Mutating a minibinder against a Burkholderiales diguanylate cyclase

The target is a diguanylate cyclase from Burkholderiales.

Target sequence: MRISLSRGLDSGPGELDVELFEYSLDWLLEAHRRYGEPVFSLICLRLSNMPQVAAALGEAQGQALVDSLLVRFVDSVRAADRCTQTGDDTLWLLLPYTDGEARMKVEQRLRRLSDLFEDQSPAIGLQVGGVTAPMDLRMHEDAGILMERVASRLS

Starting minibinder: DTDGLRRIFRRVFRENPGASGRELFSRIFDAIERDAEAQAARLRLSPPELWRELWELLARARRR

In silico complex, binder last:
């Protein structure tokens, strides 16, 4: 399938392979374990209906739509934030110094990305979820385990 | 001056190929805590500066 989030993220300075993103997350997890700071948030966004979009629009127009979403997503990333992609349909955002209230505002903004394409048929399906340290952390979770838990709880 | 931090990151990444991120950073923080210059450097950096240093070191380690 030609439609993919990975094409858009490969071209930006915020592009990370997953290993470097997980290392950054593991740094924050260990710093919290030792020192109780800083607060941070981890957000996951998934395009839940990419096959339906590709089927309805064709690969070229479907990819252009996804590319437009990626531009908006990248525009929301600050210099200190980190982002990455897992699979063809899932984006991650790591937000240092972001408490739960601020995280919820970012999640709301991300959910509204589909509003930019409200005339699309089919409508773009976005699922978003996240956690905030320390309140949402569990003991003994490394970056991979935490990411898996967040991805399993998207809405 | 972050030379102490940079030396610790490079050494631990080089000496522990294949280790998980959690194990790597546990060893990095252990080493920082044993090195007064490195700990002082970590405490002087604001968190955004610390992120920038970490990112630069991780990117360099991956390219080698």
């Amino acid at each position: 399938m030609r439609i993919s989030l990975s094409r858009g993220l490969d071209s930006g300075p915020g592009e990370l392979d997953v290993e470097l993103f997980e290392y950054s997350l593991d740094w924050l997890l260990e710093a919290h374990r030792r020192y109780g700071e800083p607060v941070f948030s981890l957000i996951c966004l998934r395009l839940s209906n990419m096959p339906q979009v590709a089927a309805a629009l064709g690969e070229a127009q479907g990819q252009a739509l996804v590319d437009s979403l990626l531009v908006r997503f990248v525009d929301s990333v600050r210099a200190a934030d980190r982002c990455t992609q897992t699979g063809d349909d899932t984006l991650w955002l790591l937000l240092p110094y972001t408490d739960g209230e601020a995280r919820m505002k970012v999640e709301q903004r991300l959910r509204r990305l589909s509003d930019l394409f409200e005339d699309q048929s089919p409508a773009i399906g976005l699922q978003v979820g996240g956690v905030t340290a320390p309140m949402d952390l569990r003991m003994h979770e490394d970056a991979g385990i935490l990411m898996e838990r967040v991805a399993s709880r998207l809405s | 001056d972050t030379d102490g931090l940079r030396r610790i990151f490079r050494r631990v990444f080089r000496e522990n190929p294949g280790a998980s991120g959690r194990e790597l950073f546990s060893r990095i923080f252990d080493a920082i805590e044993r090195d007064a210059e490195a700990q002082a450097a970590r405490l002087r950096l604001s968190p955004p500066e610390l992120w920038r240093e970490l990112w630069e070191l991780l990117a360099r380690a991956r390219r080698r």

Every structure and outcome here reflects a computed view of the interface, and none comes from an experiment.

Q: What happens when the binder takes L24N in helix 2 and R42N in helix 3?

A: Predicted affinity decreases, so the starting design remains the running best. Originally, binder L24 rests against target Y23 and binder R42 against target Y35. Short, polar asparagines may cover these rings poorly, but the candidate cannot be placed reliably, and neither mutation is tested alone.

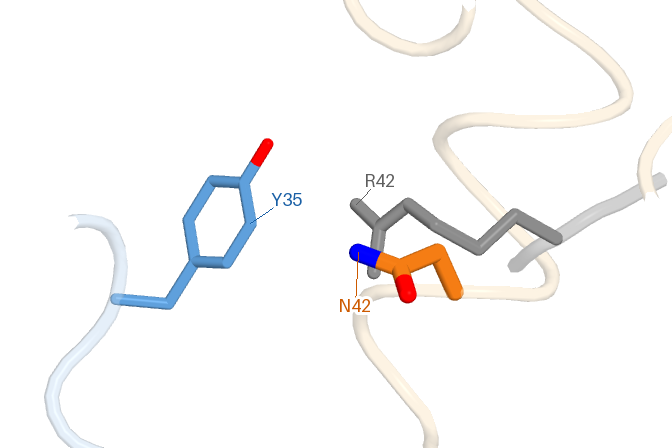
Binder R42N beside target Y35, with the old side chain in gray, the new one in orange and target residues in blue. These views use one predicted model apiece and draw its polar contacts as dashes; the text follows the consensus of the predictions, so the two can differ.

Q: How does L58Q, in binder helix 4, fare?

A: It is predicted to weaken binding and is dropped. The leucine lies against target Y23, while the glutamine candidate has no dependable binding geometry. A polar amide is probably a poor substitute for hydrocarbon beside that ring.

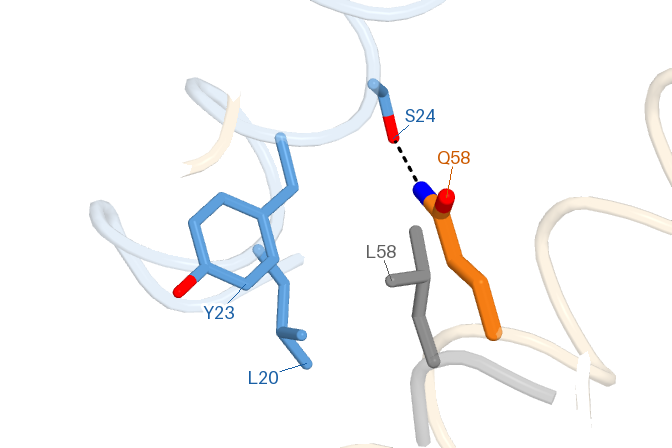
Binder L58Q with target L20, Y23 and S24.

Q: What does F29L do in binder helix 2?

A: Computed binding goes down sharply, and phenylalanine stays. Binder F29 nestles among target W27, E30, A31, R34 and Y35. Where leucine would sit is uncertain, but since it is also hydrophobic, the site seems to need the size or flat shape of the ring.

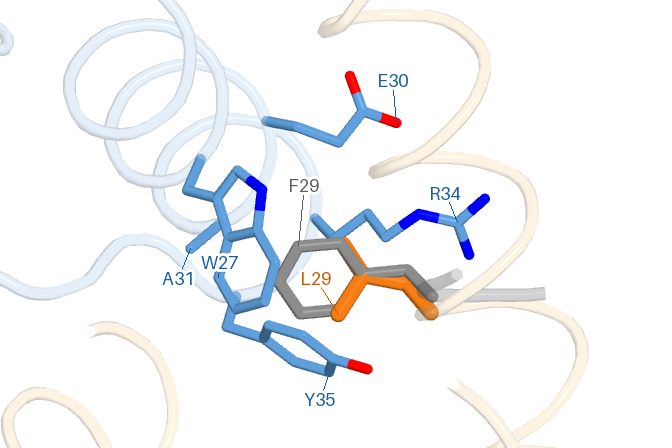
Binder F29L among target W27, E30, A31, R34 and Y35.

Q: What about G21K in binder helix 2 together with P48V in helix 4?

A: This candidate is predicted to bind more tightly and becomes the running best. Glycine only grazes target Y23 and D26, whereas lysine lies against them and forms salt bridges with target E22 and D26. Binder position 48 trades a faint touch on target Y97 for one on A80. Placing a positive charge beside an acidic patch is a plausible explanation, although the valine may also contribute.

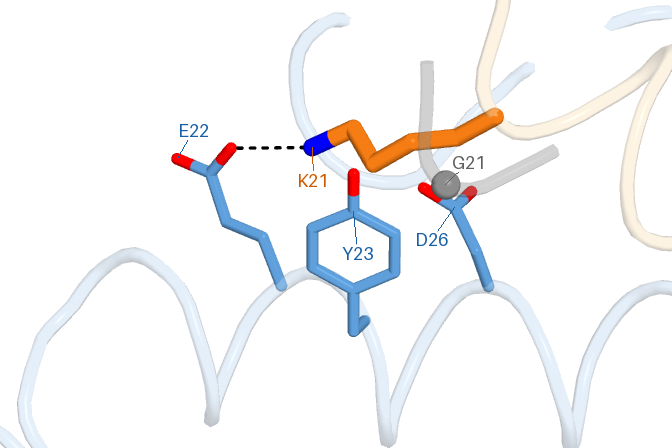
Binder G21K with target E22, Y23 and D26.

Q: What follows from F25R in binder helix 2?

A: The mutation is expected to reduce affinity and is not kept. Phenylalanine contacts target Y23, D26, W27 and E30, of which arginine retains D26 and W27. The binder shifts, its F9 leaves target W27, and its K21 loses its salt bridges. A long, charged side chain appears to fit poorly here despite the acids nearby.

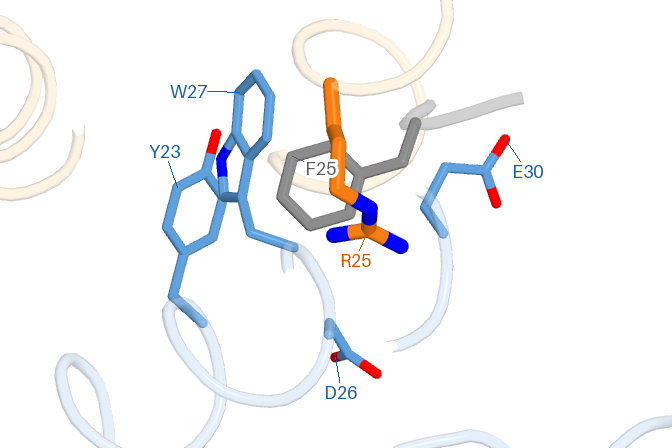
Binder F25R with target Y23, D26, W27 and E30.

Q: How does the binder respond to D30Y in helix 2 plus W55S in helix 4?

A: Predicted affinity decreases greatly, leaving the running best unchanged. Beforehand, binder D30 forms a salt bridge with target R34, and binder W55 leans on target R82. The candidate has no trustworthy placement. Losing the charge, the large ring or both could be responsible.

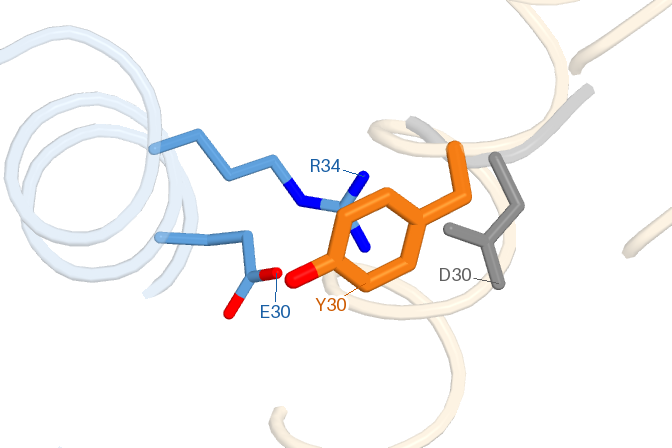
Binder D30Y near target E30 and R34, with the candidate laid onto the earlier design's pose.

Q: What does F25V do in binder helix 2?

A: Computed binding goes up sharply, making this the running best. Valine keeps phenylalanine's contacts with target D26, W27 and E30 but gives up Y23, which binder L24 now meets. Binder K21 reaches target E19 while losing its salt bridge to D26. Given the arginine result, a compact nonpolar group may let this helix settle better than a bulky or charged one.

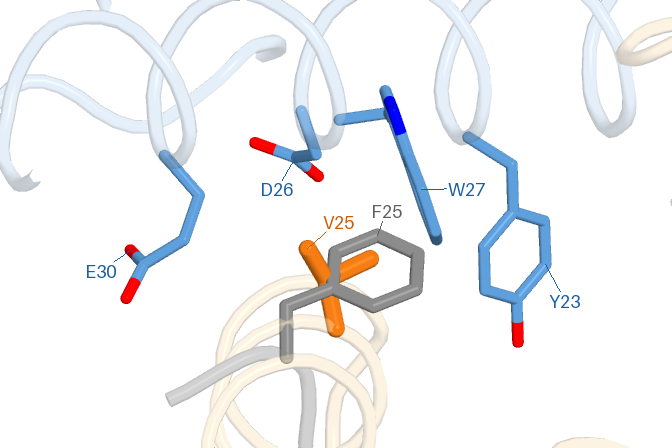
Binder F25V with target Y23, D26, W27 and E30.

Q: What comes of W51M and W55L, both in binder helix 4?

A: The pair is expected to enhance affinity and joins the running best. Binder W51 touches target L20 and R82, whereas methionine lies against target S24, W27 and L28. Leucine at binder position 55 keeps the contact with target L20 and takes over R82. The binder shifts, and its K21 gains a salt bridge to target E19. Slimmer hydrophobic groups may fit this surface better, though their separate effects are unknown.

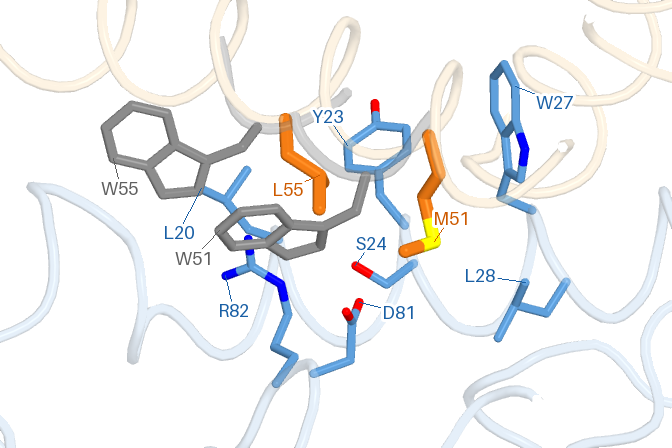
Binder W51M and W55L near target L20, S24, W27, L28 and R82, with the old binder laid onto the new pose.

Q: How does L54H, in binder helix 4, turn out?

A: The candidate is predicted to bind far more weakly and is set aside. Histidine keeps leucine's contact with target W27 and adds Y23, but binder F13 leaves that tyrosine and binder K21 loses its bridge to target E19. The polar ring probably suits this aromatic patch poorly, even though it touches more of it.

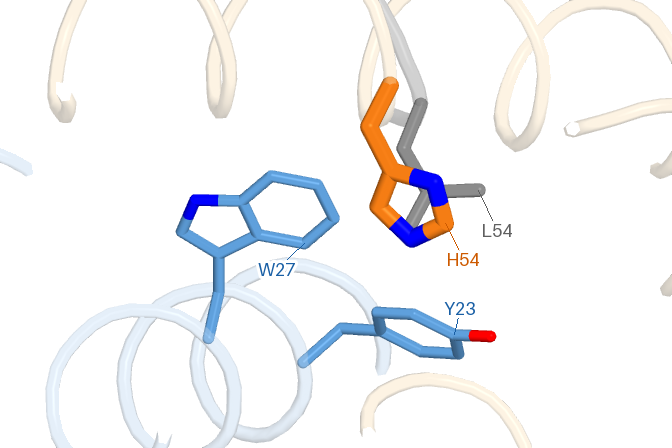
Binder L54H with target Y23 and W27.

Q: What if the binder carries R44K in helix 3 and L55Y in helix 4?

A: Computed binding goes down, so neither is retained. Binder R44 rests on target Y35, while lysine finds no lasting partner. Tyrosine meets target L20 and R82 just as leucine does. Binder K21 also loses its bridge to target E19. The cost could come from the lost arginine contact or from accommodating a larger ring.

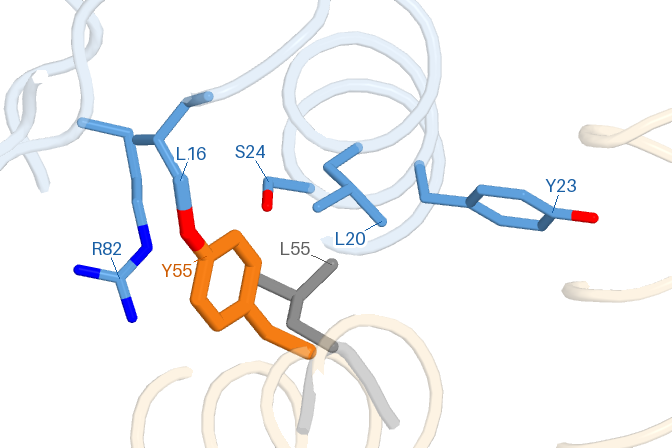
Binder L55Y with target L16, L20, Y23, S24 and R82.

Q: What is the effect of K21Y in binder helix 2?

A: Predicted affinity decreases, and lysine stays. Either side chain lies against target E19, E22 and Y23, but tyrosine offers a hydrogen bond to E19 in place of salt bridges to E19 and E22. This isolated change suggests that the positive charge itself is useful.

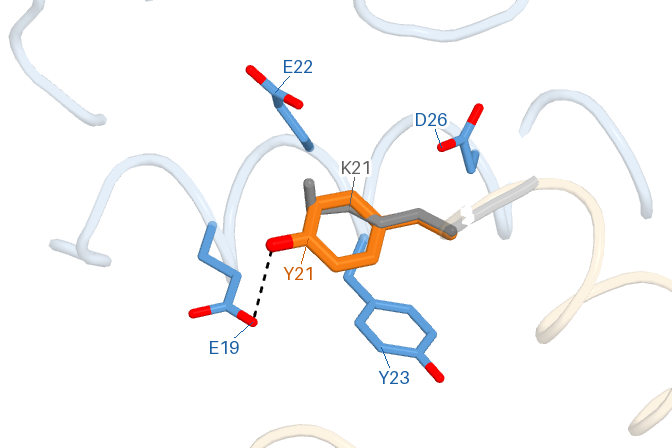
Binder K21Y with target E19, E22, Y23 and D26.

Q: And L50I, in binder helix 4?

A: Predicted affinity is about the same, and the running best keeps leucine. Both isomers touch target W27. Elsewhere, binder V25 gains target Y23, while binder F9 loses target W27. The position seems to tolerate this change in branching.

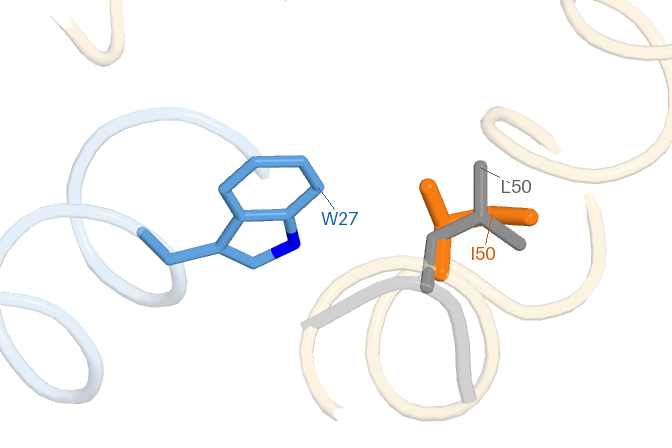
Binder L50I beside target W27.

Q: What happens with V48L and R63W, toward opposite ends of binder helix 4?

A: They are predicted to weaken binding greatly and are discarded. Leucine, like valine, contacts target P96 and Y97, but tryptophan does not maintain arginine's contact with target P13. Binder L43 also comes away from target W27 and Y35. Either mutation might disturb how the helix is seated.

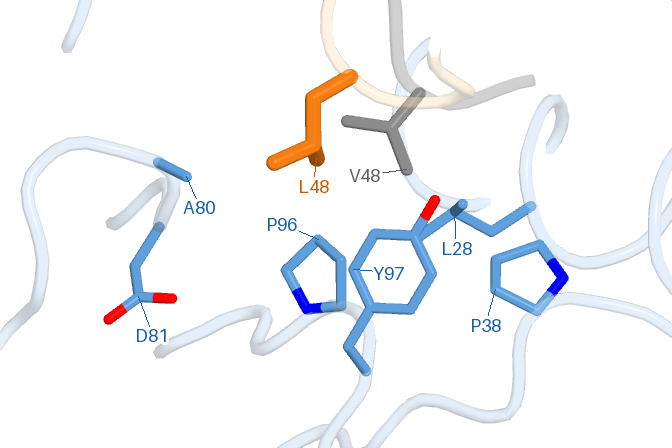
Binder V48L with target L28, P38, A80, D81, P96 and Y97.

Q: How do R44V in binder helix 3 and V48I in helix 4 fare together?

A: The candidate is predicted to bind more weakly, so the running best stands. Isoleucine preserves the contacts with target P96 and Y97, but valine at binder position 44 loses arginine's hold on target Y35. The echo of R44K hints that this arginine matters, although it is never mutated alone.

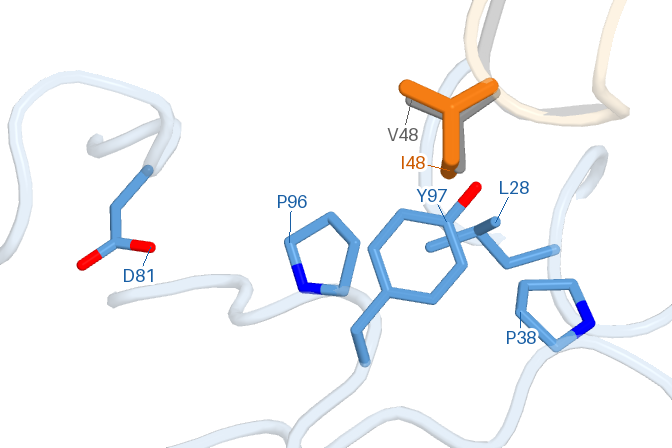
Binder V48I with target L28, P38, D81, P96 and Y97.

Q: What about L24W in binder helix 2 with L55V in helix 4?

A: Computed binding goes down steeply, and neither is carried forward. Tryptophan presses against target Y23, which binder L24 only brushes, while binder F13 loses that ring. Valine at binder position 55 keeps target L20 but no longer reaches R82. Crowding at the first site or insufficient reach at the second could explain the result.

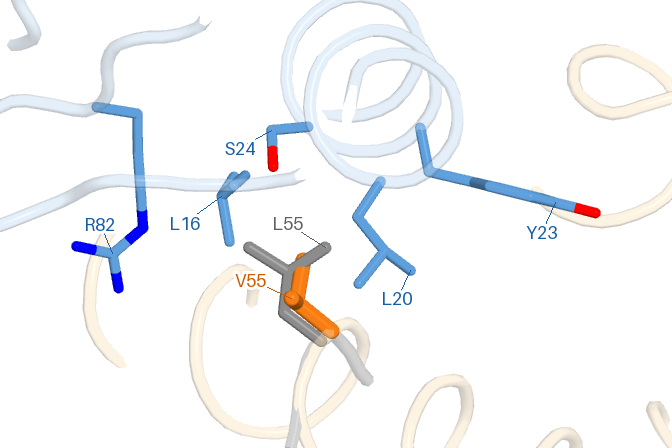
Binder L55V with target L16, L20, Y23, S24 and R82.

Q: What does L54D do in binder helix 4?

A: It is expected to reduce affinity greatly, and leucine is retained. Leucine sits against target W27, whereas aspartate makes no persistent target contact. Binder L43 also loses target W27 and Y35. Together with L54H, this points to a need for a nonpolar side chain here.

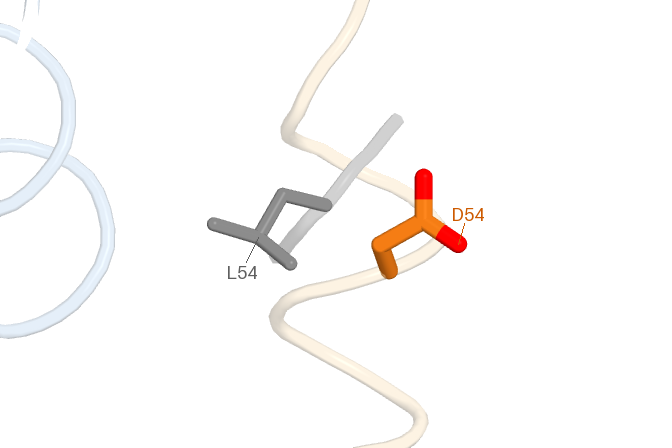
Binder L54D, with the old binder laid onto the new pose and no target residue near enough to draw.

Q: Which design comes out best overall?

A: The one carrying G21K, F25V, P48V, W51M and W55L. It is predicted to bind far more tightly than the start, and its interface is modelled with confidence.

Final sequence: DTDGLRRIFRRVFRENPGASKRELVSRIFDAIERDAEAQAARLRLSPVELMRELLELLARARRR

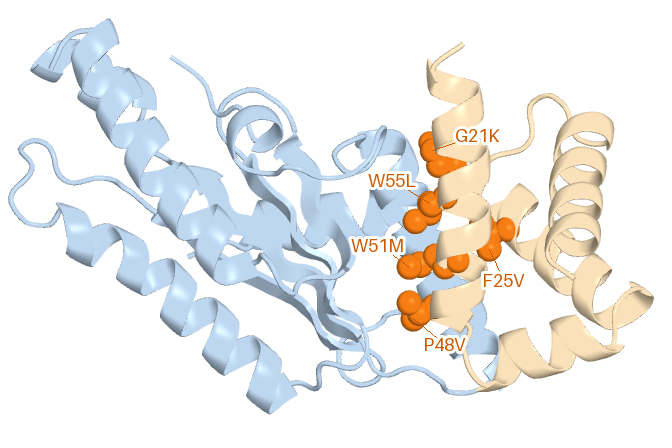
The whole final complex, with the target in pale blue, the binder in pale orange and side chains that differ from the start as orange spheres.

Q: What does this target want from a binder?

A: The predictions favor well-fitted hydrophobic cover over target Y23, W27 and their neighbors. Single mutations support an aromatic ring at binder position 29, a compact valine at 25, and leucines at 54 and 58, while 50 accepts leucine or isoleucine. Binder V48, M51 and L55 are also favored, as is R44 against target Y35, though that evidence comes only from paired mutations.

Around this core, the predictions favor complementary charges, most clearly binder K21 beside target E19 and E22. In the final model, binder D30 and E33 also pair with target R34, and binder R62 with target D17, but their individual worth is untested.

The predictions argue against polar or charged replacements at binder positions 54 and 58, bulky side chains at 25, shrinking the ring at 29 to leucine, and removing the positive charge at 21.